The target was the halobacterial output domain-containing protein from Haloferax.

Target sequence: MPAEKVPLSIAVVEAVADAQRLDPLNLPAPLTDAVDPDALDALFRNGTGHVSFDYCGNKVTAGADGSVEVTPLKEV

Starting antibody Fv, numbered sequentially along each chain: VH: QVQLQQSGAELVRPGTSVKMSCKAAGYTSTSLNLGWIKQRPGHGLEWIGDIYIRTGGTNYNEKFKVKATLTADTSSVTAYMQLSSLTSEDSAIYYCTRSYVIGLLYWGQGTLVTVSA VL: DIVMTQSPSSLAMSVGQKVTLSCKSSQSLLHFQFGKQALAWYQQKPGQSPKMLVYFDFKRYSGVPDRFIGSGSGTDFTLTISSVQAEDLADYFCQQGYKRLFTFGAGTKLELK

Modelled complex:
Amino acid sequence: MPAEKVPLSIAVVEAVADAQRLDPLNLPAPLTDAVDPDALDALFRNGTGHVSFDYCGNKVTAGADGSVEVTPLKEV
Amino acid sequence: QVQLQQSGAELVRPGTSVKMSCKAAGYTSTSLNLGWIKQRPGHGLEWIGDIYIRTGGTNYNEKFKVKATLTADTSSVTAYMQLSSLTSEDSAIYYCTRSYVIGLLYWGQGTLVTVSA
Amino acid sequence: DIVMTQSPSSLAMSVGQKVTLSCKSSQSLLHFQFGKQALAWYQQKPGQSPKMLVYFDFKRYSGVPDRFIGSGSGTDFTLTISSVQAEDLADYFCQQGYKRLFTFGAGTKLELK
């Protein structure tokens, strides 16, 4: 089955919240602190590729297919 | 695509309980939040609560905290809602929703509950 | 609870006319997490489930016609249908997503003359 068709900015927030075991509403910083959410949503124009950036203590990799990978930047 | 398949209509007596289901068909991940909405003719839409399928974690509208119980089966990616101590006020269409912070992107077809003496 | 007040409760219009639906919240909906106005609009046609038209910061959901335009700030929001079509006969609901206790306006019923 194909992935859900949601804006990539929303998929990122949901994936980061899931990785931190938090409600998205309880994340410590807004996505706009890390990237322009509108630019992220429009980035791939039906193409391929991915983009990586730091958000809420994680390396986030978001793909044109709507995939999001979240990796902690630093263990404490 | 995600399709939310809800269980069929229920005709039940006052004072009883009913349990309805919502299967997230065609979705293999359990990292999803499913919500429940009550709609009565002339009464608009009311959010009942939601459940995160992977963990079974729930949030309730305080108005429905005693009335409704939300559970999930992770292996079948299915949410359940049980309504207890039914009265005529519980007669409504109950929608299952794919809940995101930004809105309720997908809605099931609804489960009609009719509470009749 | 965040109270959502919609007006008018019903409206009759001719095809091609501009329709403006009002939604007012009891508090600001500027969402900390997104930096966006946490207001959504839904269309419910007779006998059908609601469908999302507009989500945060008035973005149209995929497949929604250009004639549906969300706007607003603070506590005052509008949904504009720039040129009403026959298929727009429906109930329209606004919803705040600022708090997880999601709340809805009572709806506006759009009828065509």
């Amino acid at each position: 089955m194909p992935a859900e068709k949601v804006p990539l900015s929303i998929a990122v927030v949901e994936a980061v919240a899931d990785a931190q075991r938090l409600d998205p509403l309880n994340l410590p910083a807004p996505l706009t602190d890390a990237v322009d959410p509108d630019a992220l949503d429009a980035l791939f124009r039906n193409g391929t590729g991915h983009v990586s950036f730091d958000y809420c203590g994680n390396k986030v990799t978001a793909g044109a297919d709507g995939s999001v990978e979240v990796t902690p930047l630093k263990e404490v | 695509q995600v399709q939310l398949q809800q269980s069929g209509a229920e005709l039940v007596r006052p004072g009883t309980s009913v349990k309805m289901s919502c299967k997230a068909a065609g979705y293999t991940s359990t990292s999803l939040n499913l919500g429940w909405i009550k709609q009565r003719p002339g009464h608009g839409l009311e959010w009942i609560g939601d459940i995160y399928i992977r963990t079974g974690g729930t949030n309730y509208n305080e108005k429905f905290k005693v009335k409704a119980t939300l559970t999930a089966d992770t292996s079948s990616v299915t949410a359940y809602m049980q309504l207890s101590s039914l009265t005529s006020e519980d007669s409504a269409i109950y929608y299952c929703t794919r809940s995101y912070v930004i809105g309720l992107l997908y809605w099931g077809q609804g489960t009609l509950v009719t509470v009749s003496a | 609870d965040i109270v959502m007040t919609q007006s008018p409760s019903s409206l009759a219009m001719s095809v091609g006319q501009k329709v403006t639906l009002s939604c007012k919240s009891s508090q600001s909906l500027l969402h900390f997490q997104f930096g966006k106005q946490a207001l959504a609009w839904y269309q419910q046609k007779p006998g059908q489930s609601p469908k999302m038209l507009v989500y945060f910061d008035f973005k149209r959901y995929s497949g929604v016609p250009d004639r549906f335009i969300g706007s607003g700030s603070g506590t005052d929001f509008t949904l504009t249908i720039s040129s009403v079509q026959a298929e727009d006969l429906a109930d329209y609901f606004c919803q705040q997503g600022y708090k997880r206790l999601f709340t809805f306006g009572a709806g506006t019923k759009l009828e065509l003359k």

Every structure and binding effect described here was predicted by computer rather than measured.

## Design 1

The mutations were glutamate in place of H:Ser31, methionine in place of H:Leu105, phenylalanine in place of L:His31 and methionine in place of L:Gln33 (H: and L: mark the binder's heavy and light chains; target residues have no prefix). The starting antibody had no reliable placement on the target, so its contacts were unknown. Weaker binding was computed for this set, and it was dropped. Placement stayed too uncertain to suggest why.

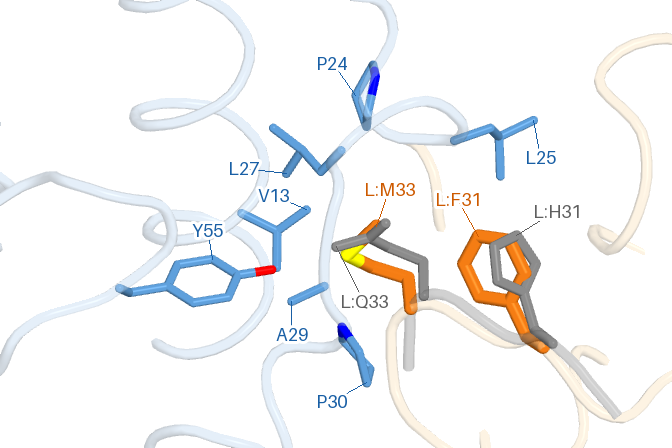
Methionine in place of L:Gln33 and phenylalanine in place of L:His31 (old side chains gray, new orange), with target residues including Pro24, Leu25 and Leu27 in blue. These views use one predicted model apiece and draw its polar contacts as dashes; the text counts only contacts that most of the models share.

## Design 2

The starting antibody next received isoleucine in place of H:Asn33, phenylalanine in place of H:Leu105, and asparagine in place of both L:His31 and L:Lys59. Under these mutations, the predicted interface became neither stronger nor weaker. Contacts remained unresolved, and nothing was kept.

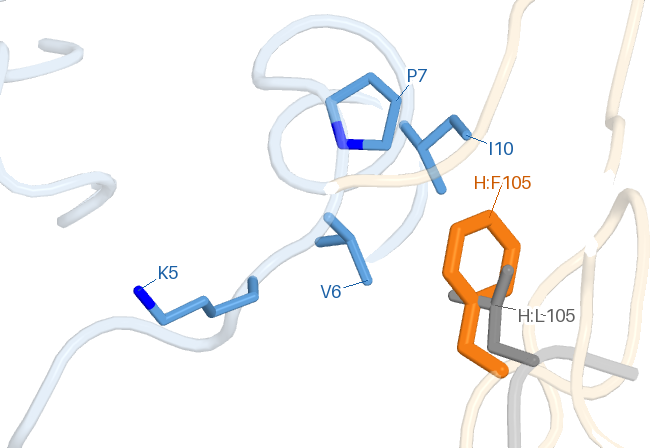
Phenylalanine in place of H:Leu105, with target Val6, Pro7 and Ile10.

## Design 3

This design put serine in place of H:Tyr52, isoleucine in place of H:Val101, leucine in place of L:Phe34 and histidine in place of L:Tyr61. Predicted affinity was roughly maintained, still without a dependable pose, and the start remained the best design so far.

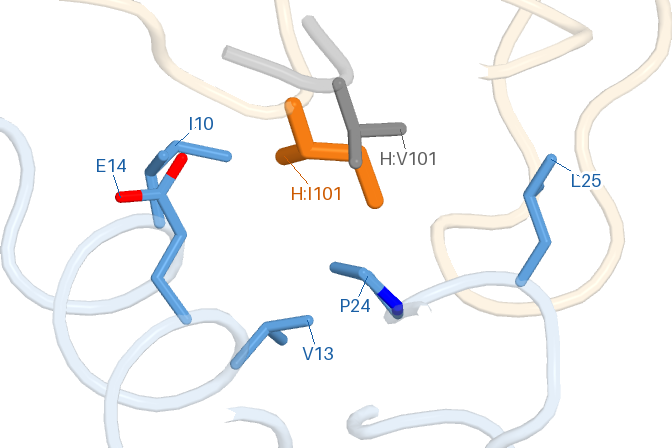
Isoleucine in place of H:Val101, with target Ile10, Glu14 and Pro24.

## Design 4

Threonine went in place of H:Ser31, tryptophan in place of H:Tyr52 and glutamate in place of L:Tyr98. The set was worth a look because, despite a larger ring and a new charge, it hardly moved predicted binding. No contacts could be trusted, and it was set aside.

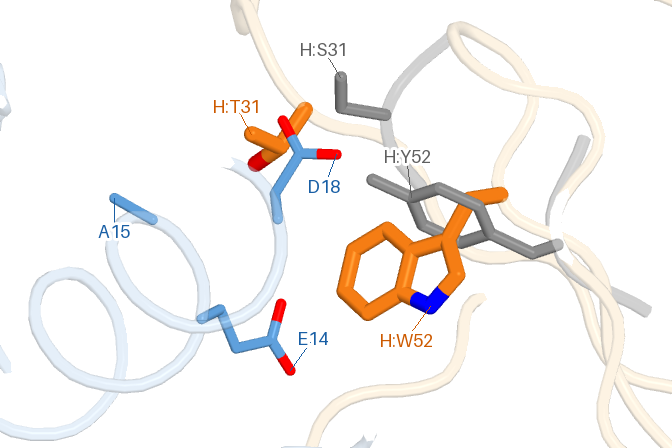
Threonine in place of H:Ser31 and tryptophan in place of H:Tyr52, with target Glu14, Ala15 and Asp18.

## Design 5

The mutations were arginine in place of H:Gly57, isoleucine in place of H:Val101, histidine in place of L:Tyr61 and proline in place of L:Leu101. Applied to the starting antibody, they favored predicted binding and were carried forward.

A credible pose emerged. H:Ile101 lay against Ile10, Pro24 and Leu25, a nonpolar patch suited to its branched side chain, and its backbone hydrogen-bonded to Glu14. H:Arg57 grazed Arg21, Leu22 and Asp23, while neither new light-chain residue made lasting contact. The isoleucine and histidine had brought no gain in design 3, so the other mutations, or the combination, probably mattered.

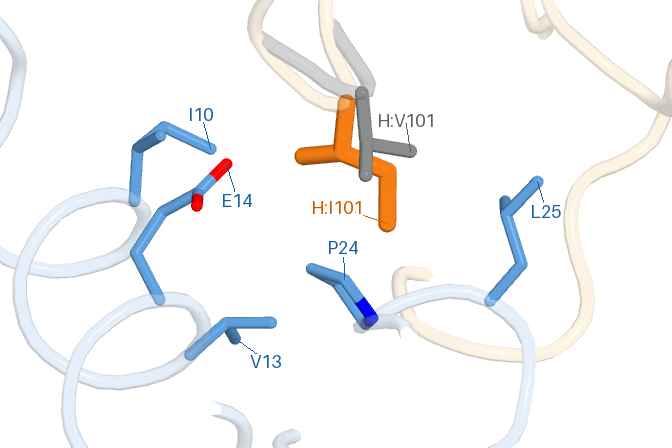
Isoleucine in place of H:Val101, with target Ile10, Glu14, Pro24 and Leu25.

## Design 6

Threonine went in place of both H:Ser99 and H:Ile102, phenylalanine in place of H:Leu105 and serine in place of L:Phe58. H:Ile102 had rested on Ile10 and H:Leu105 had brushed Val6; the others had no stable contact. Tighter binding was computed, and all four were kept.

H:Thr99 just reached Glu14, and H:Phe105 skimmed Val6 and Ile10. H:Thr102 lost its predecessor's packing, however, so the contacts did not readily explain the gain.

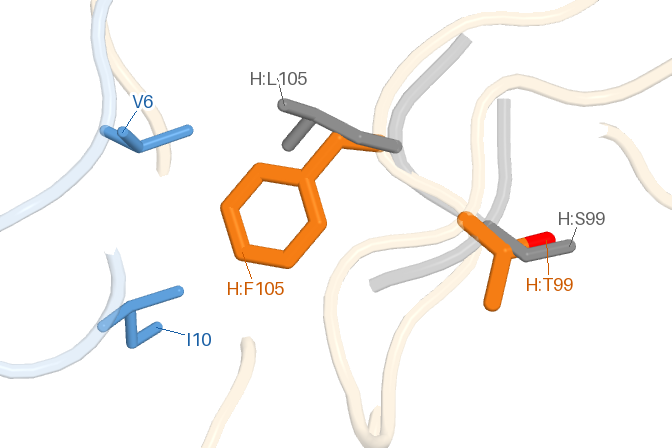
Phenylalanine in place of H:Leu105 and threonine in place of H:Ser99, with target Val6 and Ile10.

## Design 7

This design put isoleucine in place of H:Asn33, glutamine in place of H:Thr55 and asparagine in place of L:His31. Only the histidine had made steady contact, against Leu25. Under these mutations, the predicted interface became stronger, and they were retained.

H:Ile33 packed against Pro24 and H:Gln55 hydrogen-bonded to Asp18, while L:Asn31 only grazed Leu25. H:Tyr52 shifted its hydrogen bond from Asp18 to Asp23. Nonpolar cover for the proline and glutamine's longer reach may both have helped.

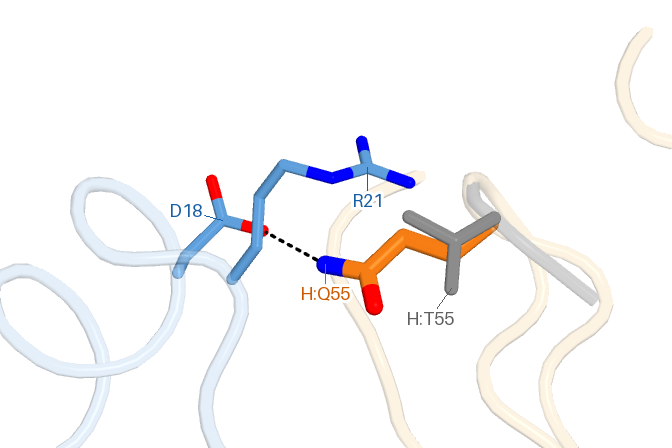
Glutamine in place of H:Thr55, with target Asp18 and Arg21.

## Design 8

The mutations were lysine in place of both H:Tyr100 and L:Phe102, aspartate in place of L:Asn31 and phenylalanine in place of L:Tyr55. H:Tyr100 had hydrogen-bonded to Glu4 and lain across Glu4, Val6, Ile10 and Glu14. L:Phe102 had covered Leu25, which L:Asn31 brushed, and L:Tyr55 had skimmed Pro7 and Ile10. Predicted affinity worsened greatly, and the set was dropped.

H:Lys100 formed salt bridges with Glu4 and Glu14, and L:Phe55 packed more closely, but L:Lys102 scarcely reached Leu25 and L:Gln33 let go of it. The new ion pairs apparently could not offset charges placed around that nonpolar leucine.

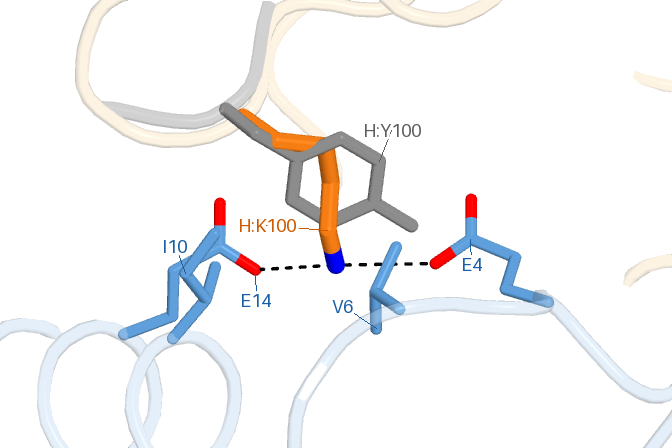
Lysine in place of H:Tyr100, with target Glu4, Val6, Ile10 and Glu14.

## Design 9

Asparagine went in place of both H:Ser31 and L:Phe34, and arginine in place of L:Gly97. L:Phe34 had nestled among Ser9, Ile10, Val13 and Pro37; the serine had grazed Asp18 and the glycine Leu25. The set deserved attention because it severely impaired predicted binding, and it was discarded.

No reliable pose remained. Putting a polar amide into the phenylalanine's largely nonpolar site was one plausible cause.

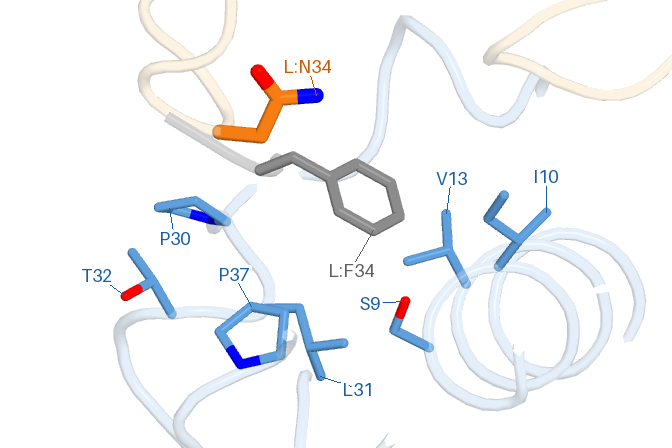
Asparagine in place of L:Phe34, with target Ser9, Ile10, Val13 and Pro37.

## Design 10

This design put phenylalanine in place of H:Tyr52, aspartate in place of H:Tyr100 and tyrosine in place of L:Phe102. The old tyrosines had hydrogen-bonded to Asp23 and Glu4 respectively, and L:Phe102 had covered Leu25. Applied to the best design so far, the mutations strongly disfavored predicted binding and were not kept.

H:Phe52 and L:Tyr102 still packed against the target, though the bond to Asp23 was gone. H:Asp100 merely brushed Ile10 and Glu14. A short acid probably sacrificed packing and was repelled by the nearby glutamates.

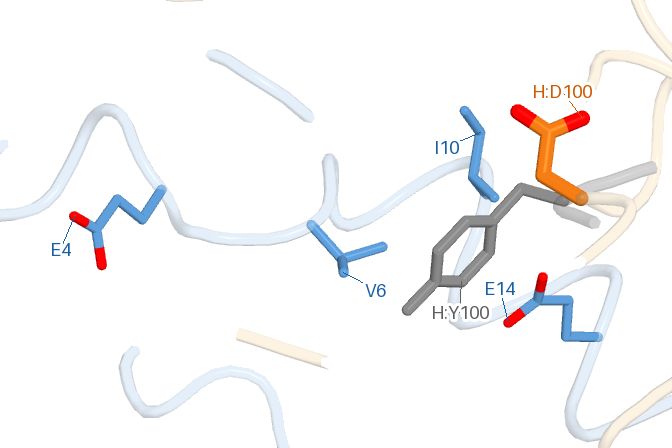
Aspartate in place of H:Tyr100, with target Glu4, Val6, Ile10 and Glu14.

## Design 11

The mutations were glutamine in place of H:Leu32, valine in place of H:Ile101 and lysine in place of L:Ser58. Only H:Ile101 had engaged the target, at Pro24, Leu25 and Glu14. Essentially unaltered binding was computed, so design 7 stood.

H:Val101 kept those contacts and reached Ile10, while the other two stayed clear. Either branched side chain seemed adequate here.

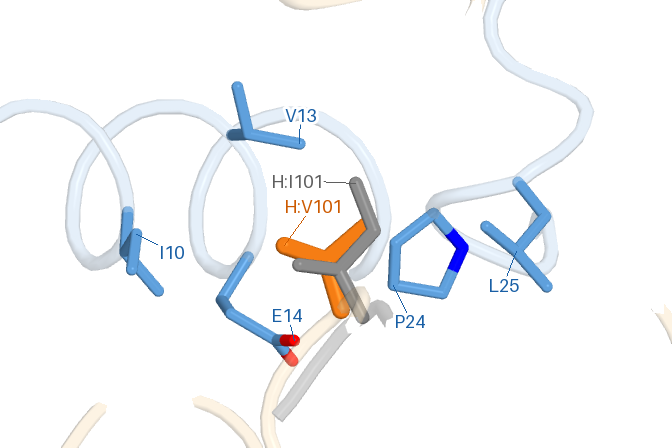
Valine in place of H:Ile101, with target Ile10, Glu14, Pro24 and Leu25.

## Design 12

Serine went in place of H:Tyr52, alanine in place of H:Gly103, leucine in place of L:Phe34 and asparagine in place of L:Lys59. The tyrosine had bonded to Asp23, the phenylalanine had sat by Ile10 and Val13, and the lysine had paired with Asp38; the glycine had no steady partner. Under these mutations, the predicted interface became stronger, and all were carried forward.

L:Leu34 kept the ring's contacts and added Leu31. H:Ser52 only grazed Asp18, and H:Ala103 and L:Asn59 made no lasting contact. However, H:Gln55 gained hydrogen bonds to Arg21 and the Asp18 backbone, and H:Arg57 to the Leu22 backbone. The small serine may have let these neighbors settle closer.

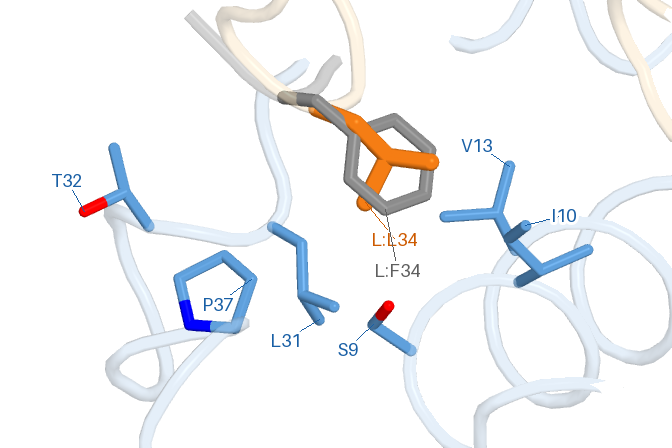
Leucine in place of L:Phe34, with target Ile10, Val13, Leu31 and Pro37.

## Design 13

This design put aspartate in place of H:Ser31, serine in place of H:Arg57, and leucine in place of both H:Tyr100 and H:Tyr106. These had hydrogen-bonded, in order, to Asp18, the Leu22 backbone, Glu4 and the Lys5 backbone. Predicted affinity worsened, and nothing was retained.

H:Asp31 sat against the like-charged Asp18, H:Leu100 lost Glu4, and H:Ser57 and H:Leu106 disengaged. Repulsion and lost contacts probably both contributed.

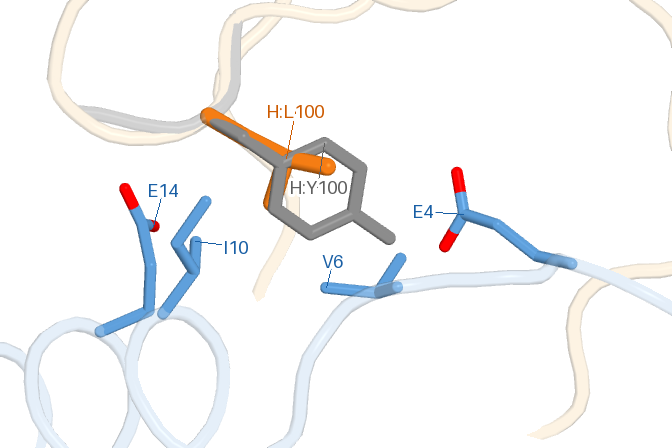
Leucine in place of H:Tyr100, with target Glu4, Val6, Ile10 and Glu14.

## Design 14

Phenylalanine went in place of both H:Tyr100 and H:Tyr106, tyrosine in place of L:Gln33 and alanine in place of L:Ser62. The old tyrosines had bonded to Glu4 and Lys5, and the serine had touched Lys5. L:Gln33 had hydrogen-bonded to the backbone at Pro24, Leu25, Leu27 and Leu31. The set merited a look because it sharply impaired predicted binding, and it was dropped.

Both phenylalanines packed without hydrogen bonds, L:Ala62 lost Lys5, and L:Tyr33 lost Val13 and the Pro24 bond. Its neighbors also shed contacts, suggesting that the bulky ring disturbed the loop.

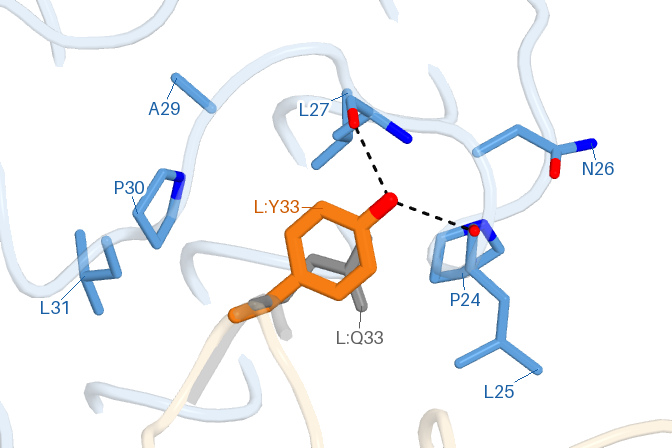
Tyrosine in place of L:Gln33, with target Pro24, Leu25, Leu27 and Leu31.

## Design 15

The mutations were phenylalanine in place of H:Tyr27, tryptophan in place of H:Tyr100, arginine in place of H:Tyr106 and lysine in place of L:Gly97. Each tyrosine had contacted Glu4, and the glycine had brushed Leu25. Applied to the best design so far, the set was about neutral for predicted binding and was not adopted.

The tyrosines' hydrogen bonds vanished and H:Arg106 disengaged, but H:Trp100 kept the old packing and added Ala11. Its broader ring may have compensated. L:Lys97 stayed marginal.

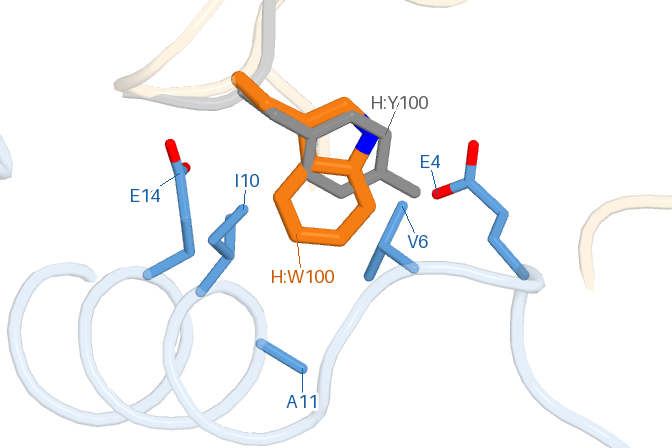
Tryptophan in place of H:Tyr100, with target Glu4, Val6, Ile10, Ala11 and Glu14.

## Design 16

This design put glutamate in place of H:Tyr27, phenylalanine in place of H:Arg54, valine in place of L:Leu34 and arginine in place of L:Tyr55. Their respective partners had been Glu4, Asp18 through a salt bridge, the site around Val13, and Pro7 with Ile10. Weaker binding was computed, and the set was discarded.

H:Glu27 and H:Phe54 lost contact, L:Val34 only skimmed its site, and L:Arg55 lost Ile10. Poorer charge matching and thinner packing were likely causes.

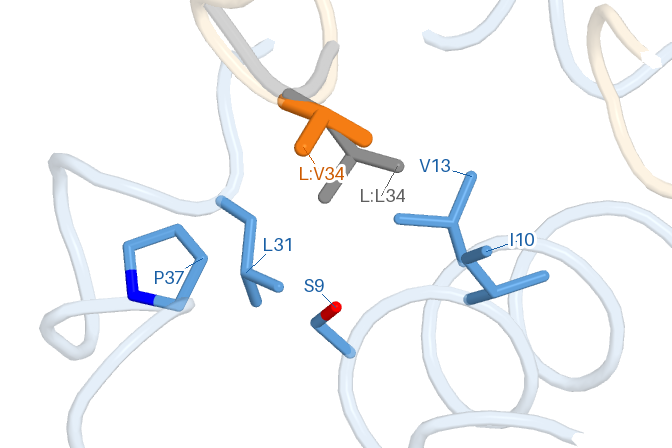
Valine in place of L:Leu34, with target Ile10, Val13, Leu31 and Pro37.

## Design 17

Proline went in place of L:Phe32, serine in place of L:Leu34, glutamine in place of L:Tyr55 and arginine in place of L:Ser62. L:Phe32 had covered Pro28, Ala29 and Pro30, the leucine and tyrosine had shared Ile10, and L:Ser62 had touched Lys5. Under these mutations, the predicted interface became much weaker, and none was kept.

L:Ser34 made no steady contact and the others only glancing ones, so lost nonpolar packing was the probable reason.

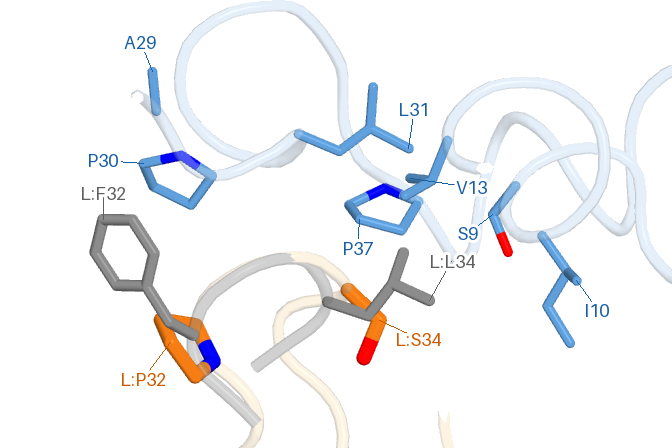
Serine in place of L:Leu34 and proline in place of L:Phe32, with target Ile10, Val13 and Pro30.

## Design 18

Lysine went in place of H:Arg98, and tryptophan in place of both L:Phe32 and L:Tyr98. The arginine had formed salt bridges with Glu4 and Glu14, the phenylalanine had spanned Pro28 to Pro30, and the tyrosine had grazed Leu25. Predicted affinity worsened, and the set was dropped.

H:Lys98 paired only with Glu14, L:Trp32 lost Ala29, and L:Trp98 remained peripheral. Lysine probably could not span the acids as arginine's broad tip did, and L:Trp32 may have nudged L:Gln33, which lost Val13 and Pro24.

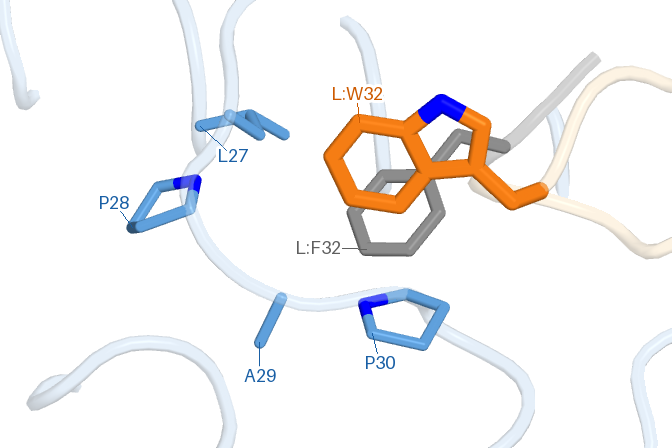
Tryptophan in place of L:Phe32, with target Pro28, Ala29 and Pro30.

## What the predictions favored

Design 12 was the best overall, with far better predicted binding than the start. It combined the mutations of designs 5, 6, 7 and 12.

Final sequence: VH: QVQLQQSGAELVRPGTSVKMSCKAAGYTSTSLILGWIKQRPGHGLEWIGDISIRQGRTNYNEKFKVKATLTADTSSVTAYMQLSSLTSEDSAIYYCTRTYITALFYWGQGTLVTVSA VL: DIVMTQSPSSLAMSVGQKVTLSCKSSQSLLNFQLGKQALAWYQQKPGQSPKMLVYFDSNRHSGVPDRFIGSGSGTDFTLTISSVQAEDLADYFCQQGYKRPFTFGAGTKLELK

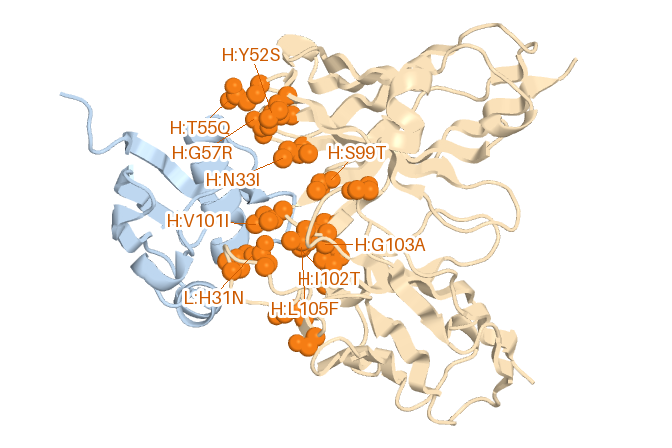
The final complex, with the target pale blue, the binder pale orange and side chains differing from the start as orange spheres.

Because mutations came in groups, preferences at single positions remained inferences. In the light chain, the predictions favored L:Phe32 over the proline-rich loop, L:Gln33 bonding to its backbone, and L:Leu34 among Ile10, Val13, Leu31 and Pro37. Aromatic L:Tyr55 and L:Phe102 covered Pro7 and Leu25 respectively.

In the heavy chain, they favored tyrosine, or possibly tryptophan, at H:100, and branched nonpolar residues at H:33 and H:101 against Pro24. The target's acids suited positive charges and hydrogen-bond donors: H:Arg98 between Glu4 and Glu14, and H:Ser31, H:Arg54 and H:Gln55 around Asp18, with H:Arg57 reaching the backbone nearby.

The predictions disfavored acids facing Glu4, Glu14 or Asp18, small or polar residues at L:34, bulkier ones at L:32 or L:33, and giving up aromatic packing on Leu25 for a charge.